Client: How does the starting minibinder sit on its target, a NusG-like N-terminal domain-containing protein from Erysipelotrichales?

Target: MNWYVLYVLSYKKEQLIKYLNKYEDVEAFVPKYEYYRRVTKDYEIKPMFNGYIFVKSTMNQLEFNSLLMKMSKEKDGLLKQLVYPDTSALKKEEIEMFDRLLDENYVVKMSQAYLQDKRAIIINGPLKYFENDIRKVDKYNKVAYLNLLFMNREIKAGLEIIK

Starting binder: MRKKFEISLGRDPDPEDPDRFFWVNISVFDGDGQTPSSLSFEFPDSSLSKKEVRKFVEDTIKELAK

Structure prediction before any mutation:
């Protein structure tokens, strides 16, 4: 299973996902995370990476490029594909990281933790597998910053400190 | 030769590595000429050599020309 990453105009994102998902061997989605909106005190879900679509497929890179090239009007708004030339768009380590972070709806759910000696101990949630990768916790905004990189972007996820 | 290809490359402005590539665009003209189909690629890992990018482009063009 290969994972590909497309950068798309925000208002065209849903249309492209719809067209891609018409192919049996293609599953396009937007990875999202649960976050706390301090101003409104609401929990919301938003894209992890603005403008990105992820695509799961058994197609190799050349086959996937051929598919995209055959799409004309259907790929309107597609700006670029992010690529590692020798592998799929995501490395094995990146795929494994996202498989552990994302739920069945492709959402990183809010994790819950308590602080012990300035270290977050995860009670439940996807960050349970990443306790040693937490670089910083912002308890007011209920977000953790992870020592994990995706295409030179720092990964953040919801983290609620209880007690 | 029924398909024509246009390739554009952009570099990261790095005075210490003027050959570094960070994006490639490939356009295919399939006899129409008015509305080419194109794909753009960004390479997030700037450690790629010019040779690696060239091979990627060549392999992609070979596949698209089939």
């Amino acid at each position: 299973m290969n994972w590909y990453v497309l950068y798309v105009l925000s208002y065209k994102k849903e249309q492209l996902i719809k067209y891609l998902n018409k192919y049996e061997d293609v599953e396009a989605f937007v990875p999202k995370y649960e976050y706390y909106r301090r101003v409104t005190k609401d929990y919301e879900i938003k894209p992890m990476f603005n403008g990105y679509i992820f695509v799961k497929s058994t197609m190799n890179q050349l086959e996937f490029n051929s598919l995209l090239m055959k799409m004309s009007k259907e790929k309107d708004g597609l700006l670029k594909q992010l690529v590692y030339p020798d592998t799929s768009a995501l490395k094995k380590e990146e795929i494994e990281m996202f498989d552990r972070l994302l739920d069945e709806n492709y959402v990183v759910k809010m994790s819950q933790a308590y602080l012990q000696d300035k270290r977050a101990i995860i009670i439940n949630g996807p960050l349970k597998y990443f306790e040693n990768d937490i670089r910083k916790v912002d308890k007011y905004n209920k977000v953790a910053y992870l020592n994990l990189l995706f295409m030179n972007r720092e990964i953040k996820a919801g983290l609620e400190i209880i007690k | 030769m029924r398909k024509k290809f246009e390739i554009s490359l952009g570099r990261d402005p790095d005075p210490e590595d003027p050959d570094r590539f960070f994006w490639v665009n490939i356009s295919v003209f399939d006899g129409d000429g008015q509305t080419p189909s194109s794909l753009s690629f960004e390479f997030p890992d700037s450690s790629l050599s010019k040779k690696e990018v060239r091979k990627f482009v060549e392999d992609t063009i070979k596949e698209l020309a089939k």

Consultant: Every structure and binding effect here is computed, and none is measured. The binder's third strand pairs with a target strand, with S40 and E42 making backbone hydrogen bonds to target Q81 and V83. Binder L39, F41 and F43 cover a patch running from target M69 to P85, while the binder's helix rests against target L62, S66 and M69.

Client: The first trial is F41E. That third-strand phenylalanine lies against target N65, Q81 and V83. Is predicted binding stronger or weaker?

Consultant: Weaker, and the variant finds no reliable pose. Replacing the ring with a carboxylate probably removes packing and puts a charge where water is scarce.

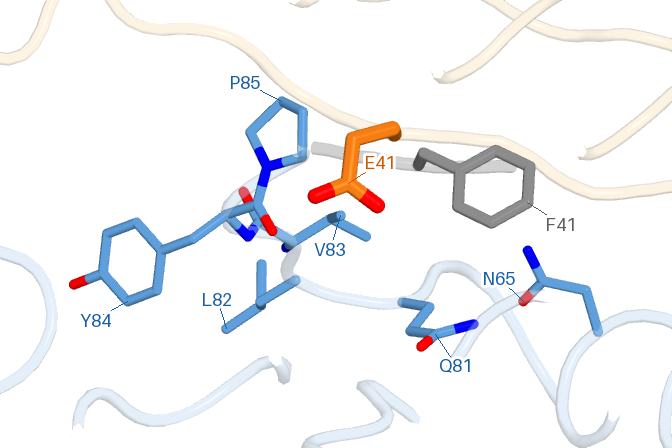
F41E is overlaid on the earlier pose near target N65, Q81 and V83, with the old side chain gray, the new one orange and target residues blue. Throughout, dashed lines are the polar contacts of just the one model drawn; the text follows the consensus of the predictions, so the two can differ.

Client: Would E63Y disrupt binding? The binder's glutamate sits in its helix and touches target L62.

Consultant: No, it greatly enhances predicted binding and becomes the incumbent. The tyrosine contacts target L62, E63 and S66, and binder S37 gains a hydrogen bond to the target's M71 backbone. The ring likely covers more of the target helix while removing a negative charge near the target's own E63.

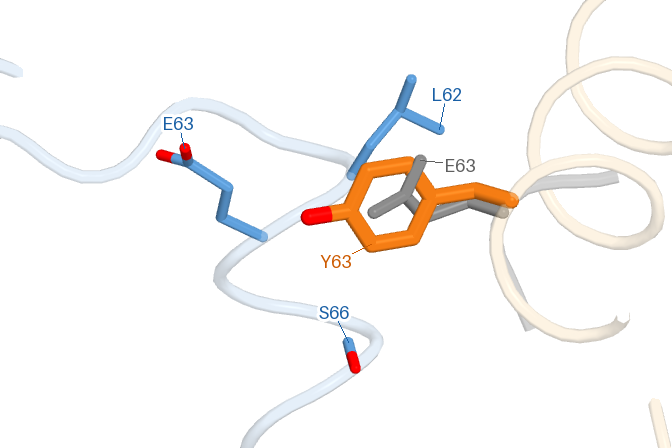
E63Y is shown with target L62, E63 and S66.

Client: In the third strand, S37 hydrogen-bonds to target K75 and the M69 and M71 backbones, and S40 touches target K80. P44, in the following loop, meets target M151. Is S37Q/S40I/P44V a downgrade?

Consultant: Yes, a predicted downgrade. Q37 keeps target K75 and reaches S72, but loses both backbone bonds. I40 preserves serine's contacts, V44 adds target V83 and Y84, and binder F56 leaves target V83. Glutamine may be too long for serine's bonds, though no edit is isolated.

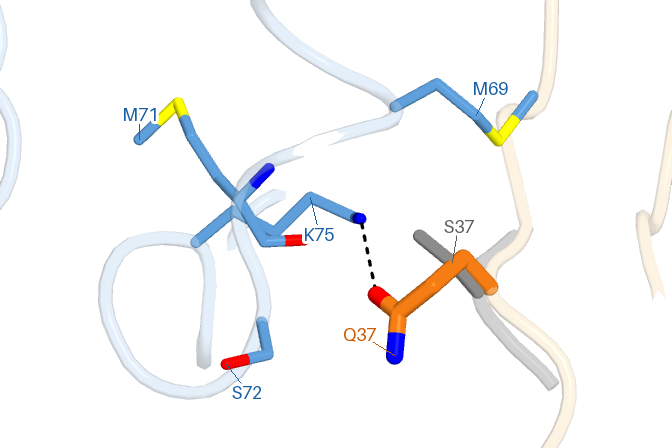
S37Q is shown with target M69, M71, S72 and K75.

Client: Is binding enhanced by V28A/F41L/F43M? V28, in the second strand, touches target M69; F41 meets target N65, Q81 and V83; and F43 covers target V83 and P85.

Consultant: No, predicted binding is sharply diminished, with no dependable pose. Trimming a valine and removing two rings probably hollows out the hydrophobic face, but each edit's share is unclear.

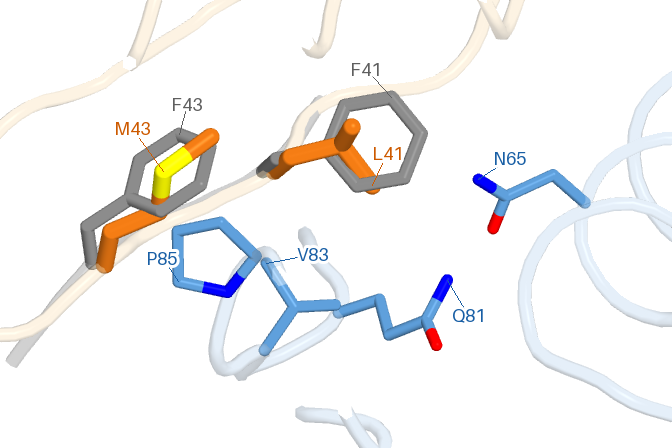
F41L and F43M are shown with target N65, Q81, V83 and P85.

Client: Third-strand L39 nestles among target N65, L68, M69 and K75. Does L39V bind more strongly or more weakly?

Consultant: Much more weakly, by prediction, and its placement is uncertain. Valine suits strands, but is shorter and branches next to the backbone, so it probably cannot fill leucine's space.

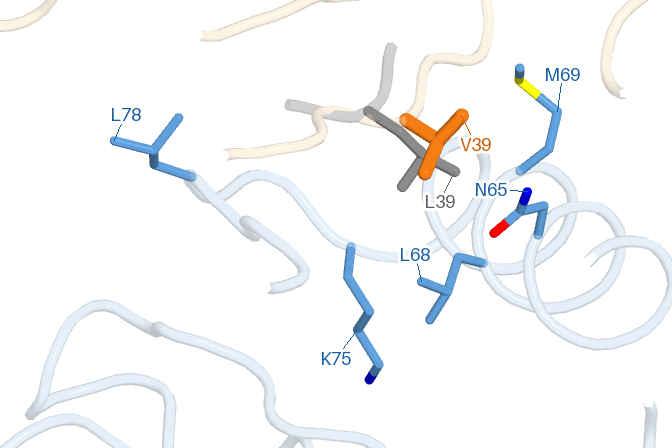
L39V is shown with target N65, L68, M69, K75 and L78.

Client: Would P44A, replacing the loop proline against target M151, disrupt binding?

Consultant: Yes, predicted binding is badly disrupted. Alanine gains a backbone bond to target V83 and touches Y84, but loses M151. Binder S37, L39 and F56 lose target M71, K75 and V83 respectively, and binder R20 approaches the like-charged target K80. A small residue with less backbone restraint may let the binder shift.

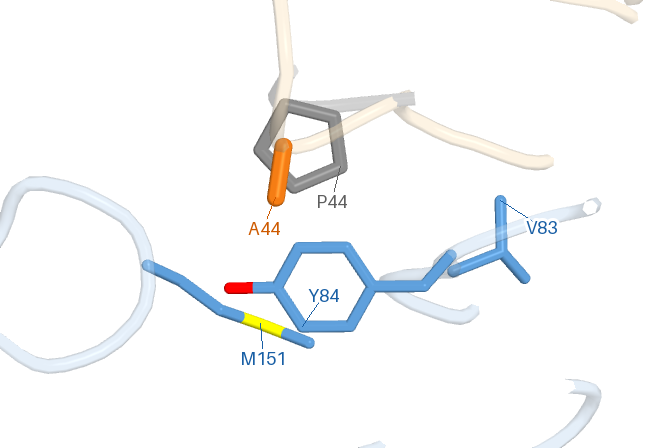
P44A is shown with target V83, Y84 and M151.

Client: S40 touches target K80 and pairs with the Q81 backbone. Should S40N count as a downgrade?

Consultant: No, it is a predicted upgrade and the new incumbent. Asparagine keeps both contacts and adds a hydrogen bond to the target's L79 backbone. Its longer polar side chain likely reinforces the strand pairing.

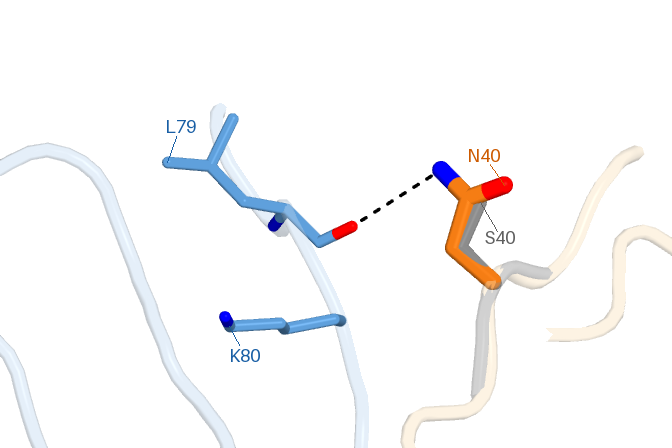
S40N is shown with target L79 and K80.

Client: Y63 lies against target L62, E63 and S66. Does Y63F enhance binding?

Consultant: No, predicted binding falls steeply. Phenylalanine touches the same residues, while binder S37 loses its bond to target M71 and binder F56 gains target P85. The hydroxyl may suit these partly polar surroundings, but the contacts do not explain so large a drop.

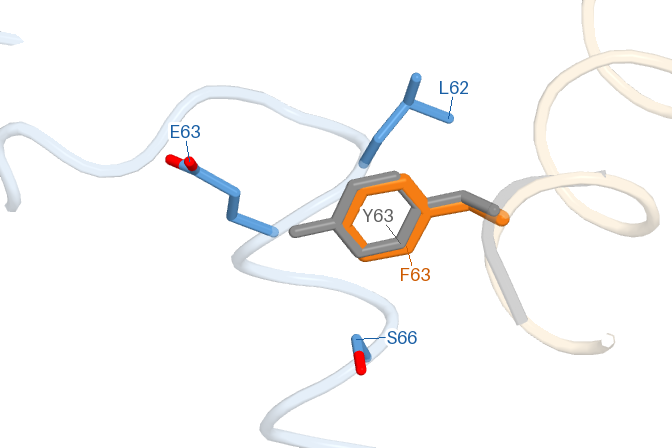
Y63F is shown with target L62, E63 and S66.

Client: V28 touches target M69. In the binder's helix, F56 now meets target Q61 and V83, and D59 just grazes target L62. Is V28M/F56W/D59I stronger or weaker?

Consultant: Stronger in the predictions, so all three edits join the incumbent. M28 stays on target M69, W56 covers target V83 and P85, and I59 settles against target L62, although binder S38 loses a backbone bond to target K75. Fuller hydrophobic coverage is a plausible reason, but no single edit can take the credit.

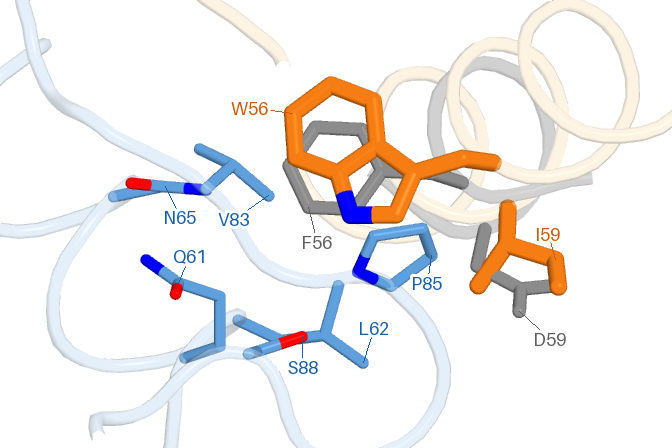
F56W and D59I are shown with target Q61, L62, V83 and P85.

Client: Would L39R/F43W/T60L disrupt binding? L39 contacts target N65, L68, M69 and K75, F43 covers target V83 and P85, and T60, in the helix, brushes target L62 and N65.

Consultant: Yes, severely in the predictions, and no credible pose emerges. Arginine would bring positive charge into a largely hydrophobic spot near target K75, and the other two edits could crowd the interface. Any of them might contribute.

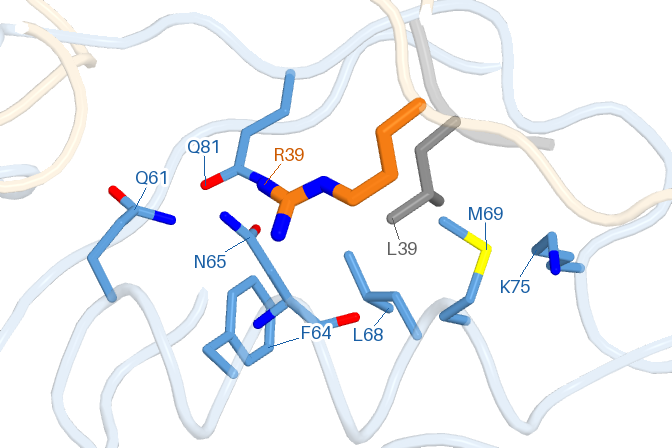
L39R is overlaid on the earlier pose near target N65, L68, M69 and K75.

Client: In the incumbent, P44 rests on target Y84. Is P44R a downgrade?

Consultant: No, essentially a lateral move in predicted binding, so proline stays. Arginine touches target L82, Y84 and F150, bonds to the V83 and A89 backbones, and forms a salt bridge with E94. Those gains may only offset the cost of ordering a flexible side chain and losing proline's rigidity.

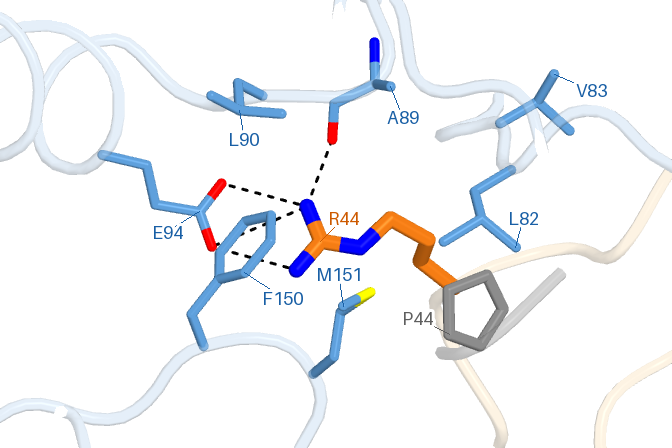
P44R is shown with target L82, V83, A89, E94 and F150.

Client: Binder E16 is in a loop and has no lasting target contact. Is binding enhanced by E16I?

Consultant: No, predicted binding is essentially unaltered, and the edit is not kept. Isoleucine makes no lasting contact either, so the position is probably too remote to matter.

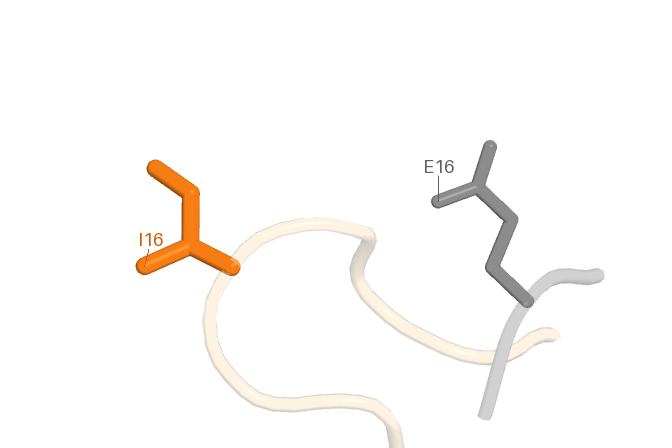
E16I is shown with the old binder overlaid on the new pose, and no target residue is near enough to draw.

Client: What about F41L alone, replacing the ring against target N65, Q81 and V83: stronger or weaker?

Consultant: Weaker, as modelled. Leucine keeps target Q81 and V83 but misses N65. Binder I26, L39 and N40 lose target M69, K75 and L79 respectively, while binder S38 gains target K75 and W56 gains target Q61. Hydrophobicity alone seems insufficient here; the ring's breadth likely helps seat the strand.

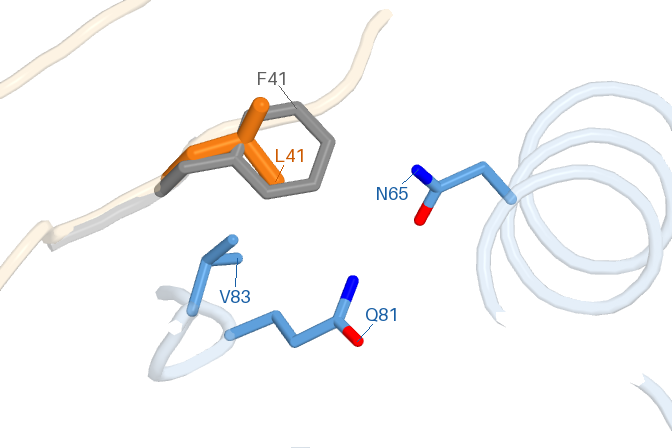
F41L is shown with target N65, Q81 and V83.

Client: Would E52T disrupt binding? That glutamate is in the binder's helix, without a consistent target contact.

Consultant: No, predicted binding looks undisturbed, and the incumbent stands. Threonine touches target P85, but this peripheral contact apparently adds little.

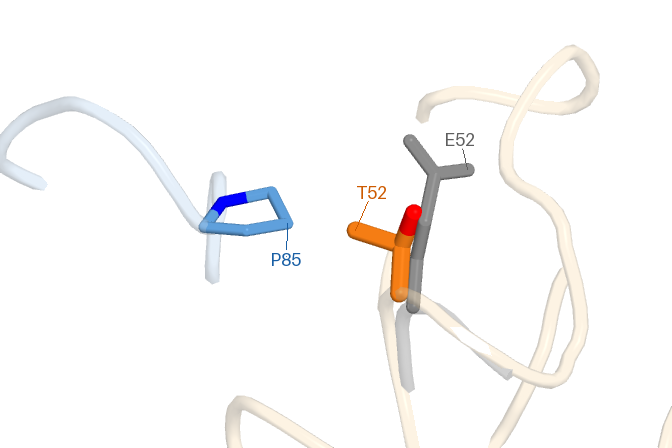
E52T is shown with target P85.

Client: Is L39I a downgrade from the leucine among target N65, L68, M69 and K75?

Consultant: Yes, a predicted downgrade. Isoleucine holds target L68 and M69 but loses N65 and K75. It matches leucine in size yet branches early like valine, which suggests that shape matters here.

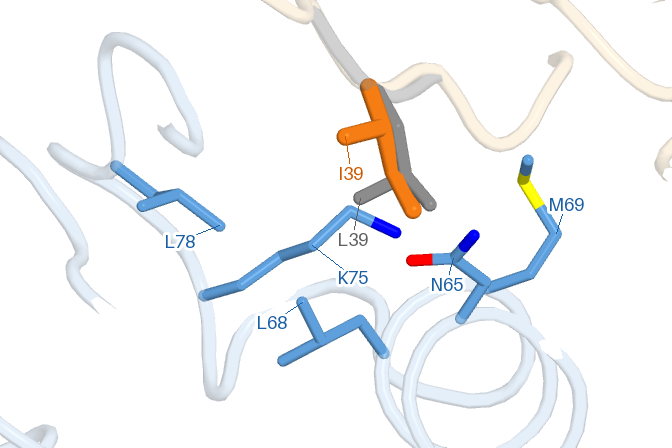
L39I is shown with target N65, L68, M69, K75 and L78.

Client: Along the third strand, S38 skims target M69 and K75, and F41 meets target N65, Q81 and V83. E42 pairs with the target strand, touches its L82 and forms a salt bridge with its K80. Does S38G/F41M/E42I enhance binding?

Consultant: No, predicted binding is greatly diminished. G38 gains a backbone bond to target K75, but M41 retains only target V83, and I42 keeps the pairing and packing without the salt bridge. Binder I26 and L39 also lose target M69 and K75 respectively. The missing ring, the lost charge pair and glycine's flexibility could each play a part.

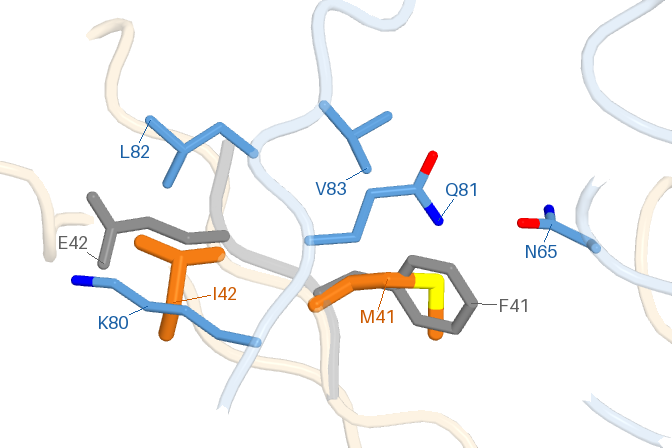
E42I and F41M are shown with target N65, K80, Q81, L82 and V83.

Client: F43 covers target V83 and P85. Is F43Y stronger or weaker?

Consultant: Far weaker, the predictions say. Tyrosine keeps target V83 but loses P85, while binder S38 gains a backbone bond to target K75. The hydroxyl may not fit this nonpolar spot, nudging the ring aside.

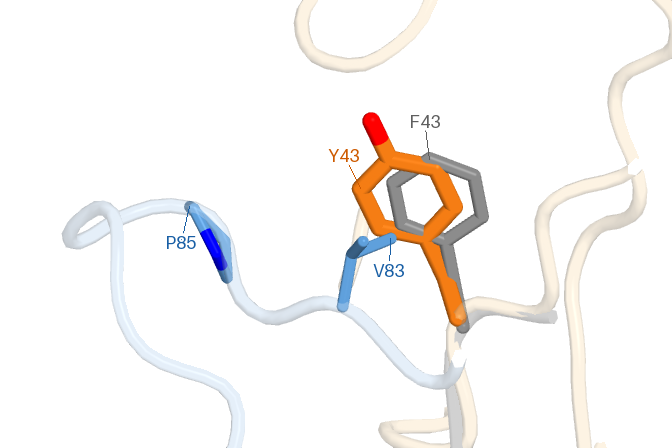
F43Y is shown with target V83 and P85.

Client: L64, near the end of the binder's helix, lies on target S66 and M69. Would L64R disrupt binding?

Consultant: Yes, predicted binding suffers heavily, and no trustworthy pose remains. Leucine probably helps enclose target M69, a job poorly suited to a long, charged side chain.

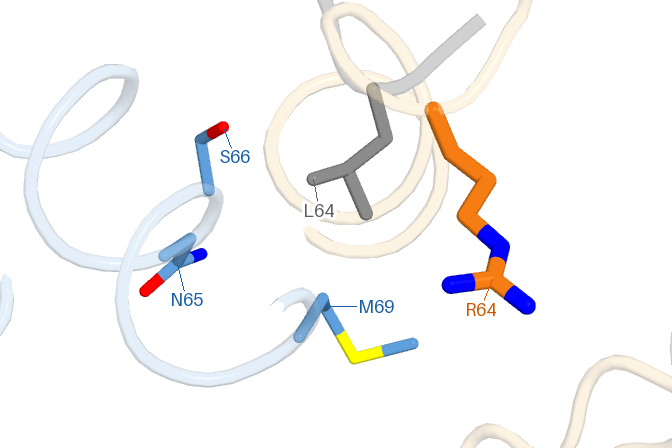
L64R is shown with target N65, S66 and M69.

Client: Which design comes out best overall?

Consultant: The one carrying V28M/S40N/F56W/D59I/E63Y. Its predicted binding is far better than the starting design's, and its interface is modelled with confidence.

Final binder: MRKKFEISLGRDPDPEDPDRFFWVNISMFDGDGQTPSSLNFEFPDSSLSKKEVRKWVEITIKYLAK

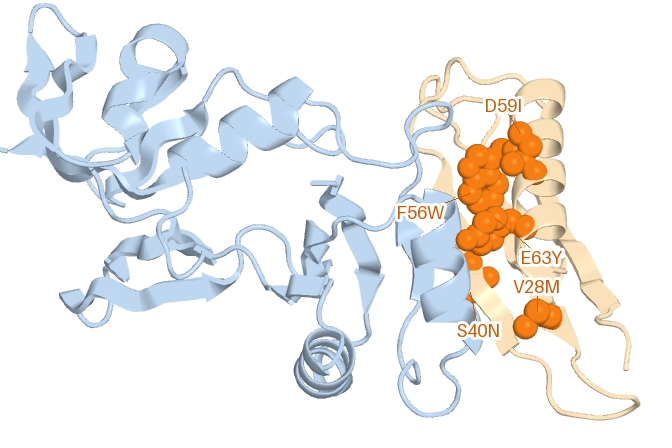
The final complex has the target pale blue, the binder pale orange and the side chains that differ from the start as orange spheres.

Client: So what does this target want from a binder?

Consultant: The predictions favor a strand paired with target Q81 and V83, carrying leucine at binder position 39 and phenylalanines at 41 and 43. Polar residues accompany them: N40 reaches the target's L79 backbone, while S37 bonds near target M69 and E42 pairs with target K80, though edits to those two appear only in combinations.

Binder I26, M28 and L64 surround target M69 with hydrophobic side chains. On the binder's helix, the predictions favor tyrosine at 63, and W56 and I59 as a group with M28. Position 44 accepts proline or arginine, and the edits at 16 and 52 make little difference.

They argue against charge at 41 or 64, early branching at 39, leucine at 41 and alanine at 44. Even similar aromatics are not interchangeable: the predictions favor keeping the hydroxyl at 63 and leaving it off at 43.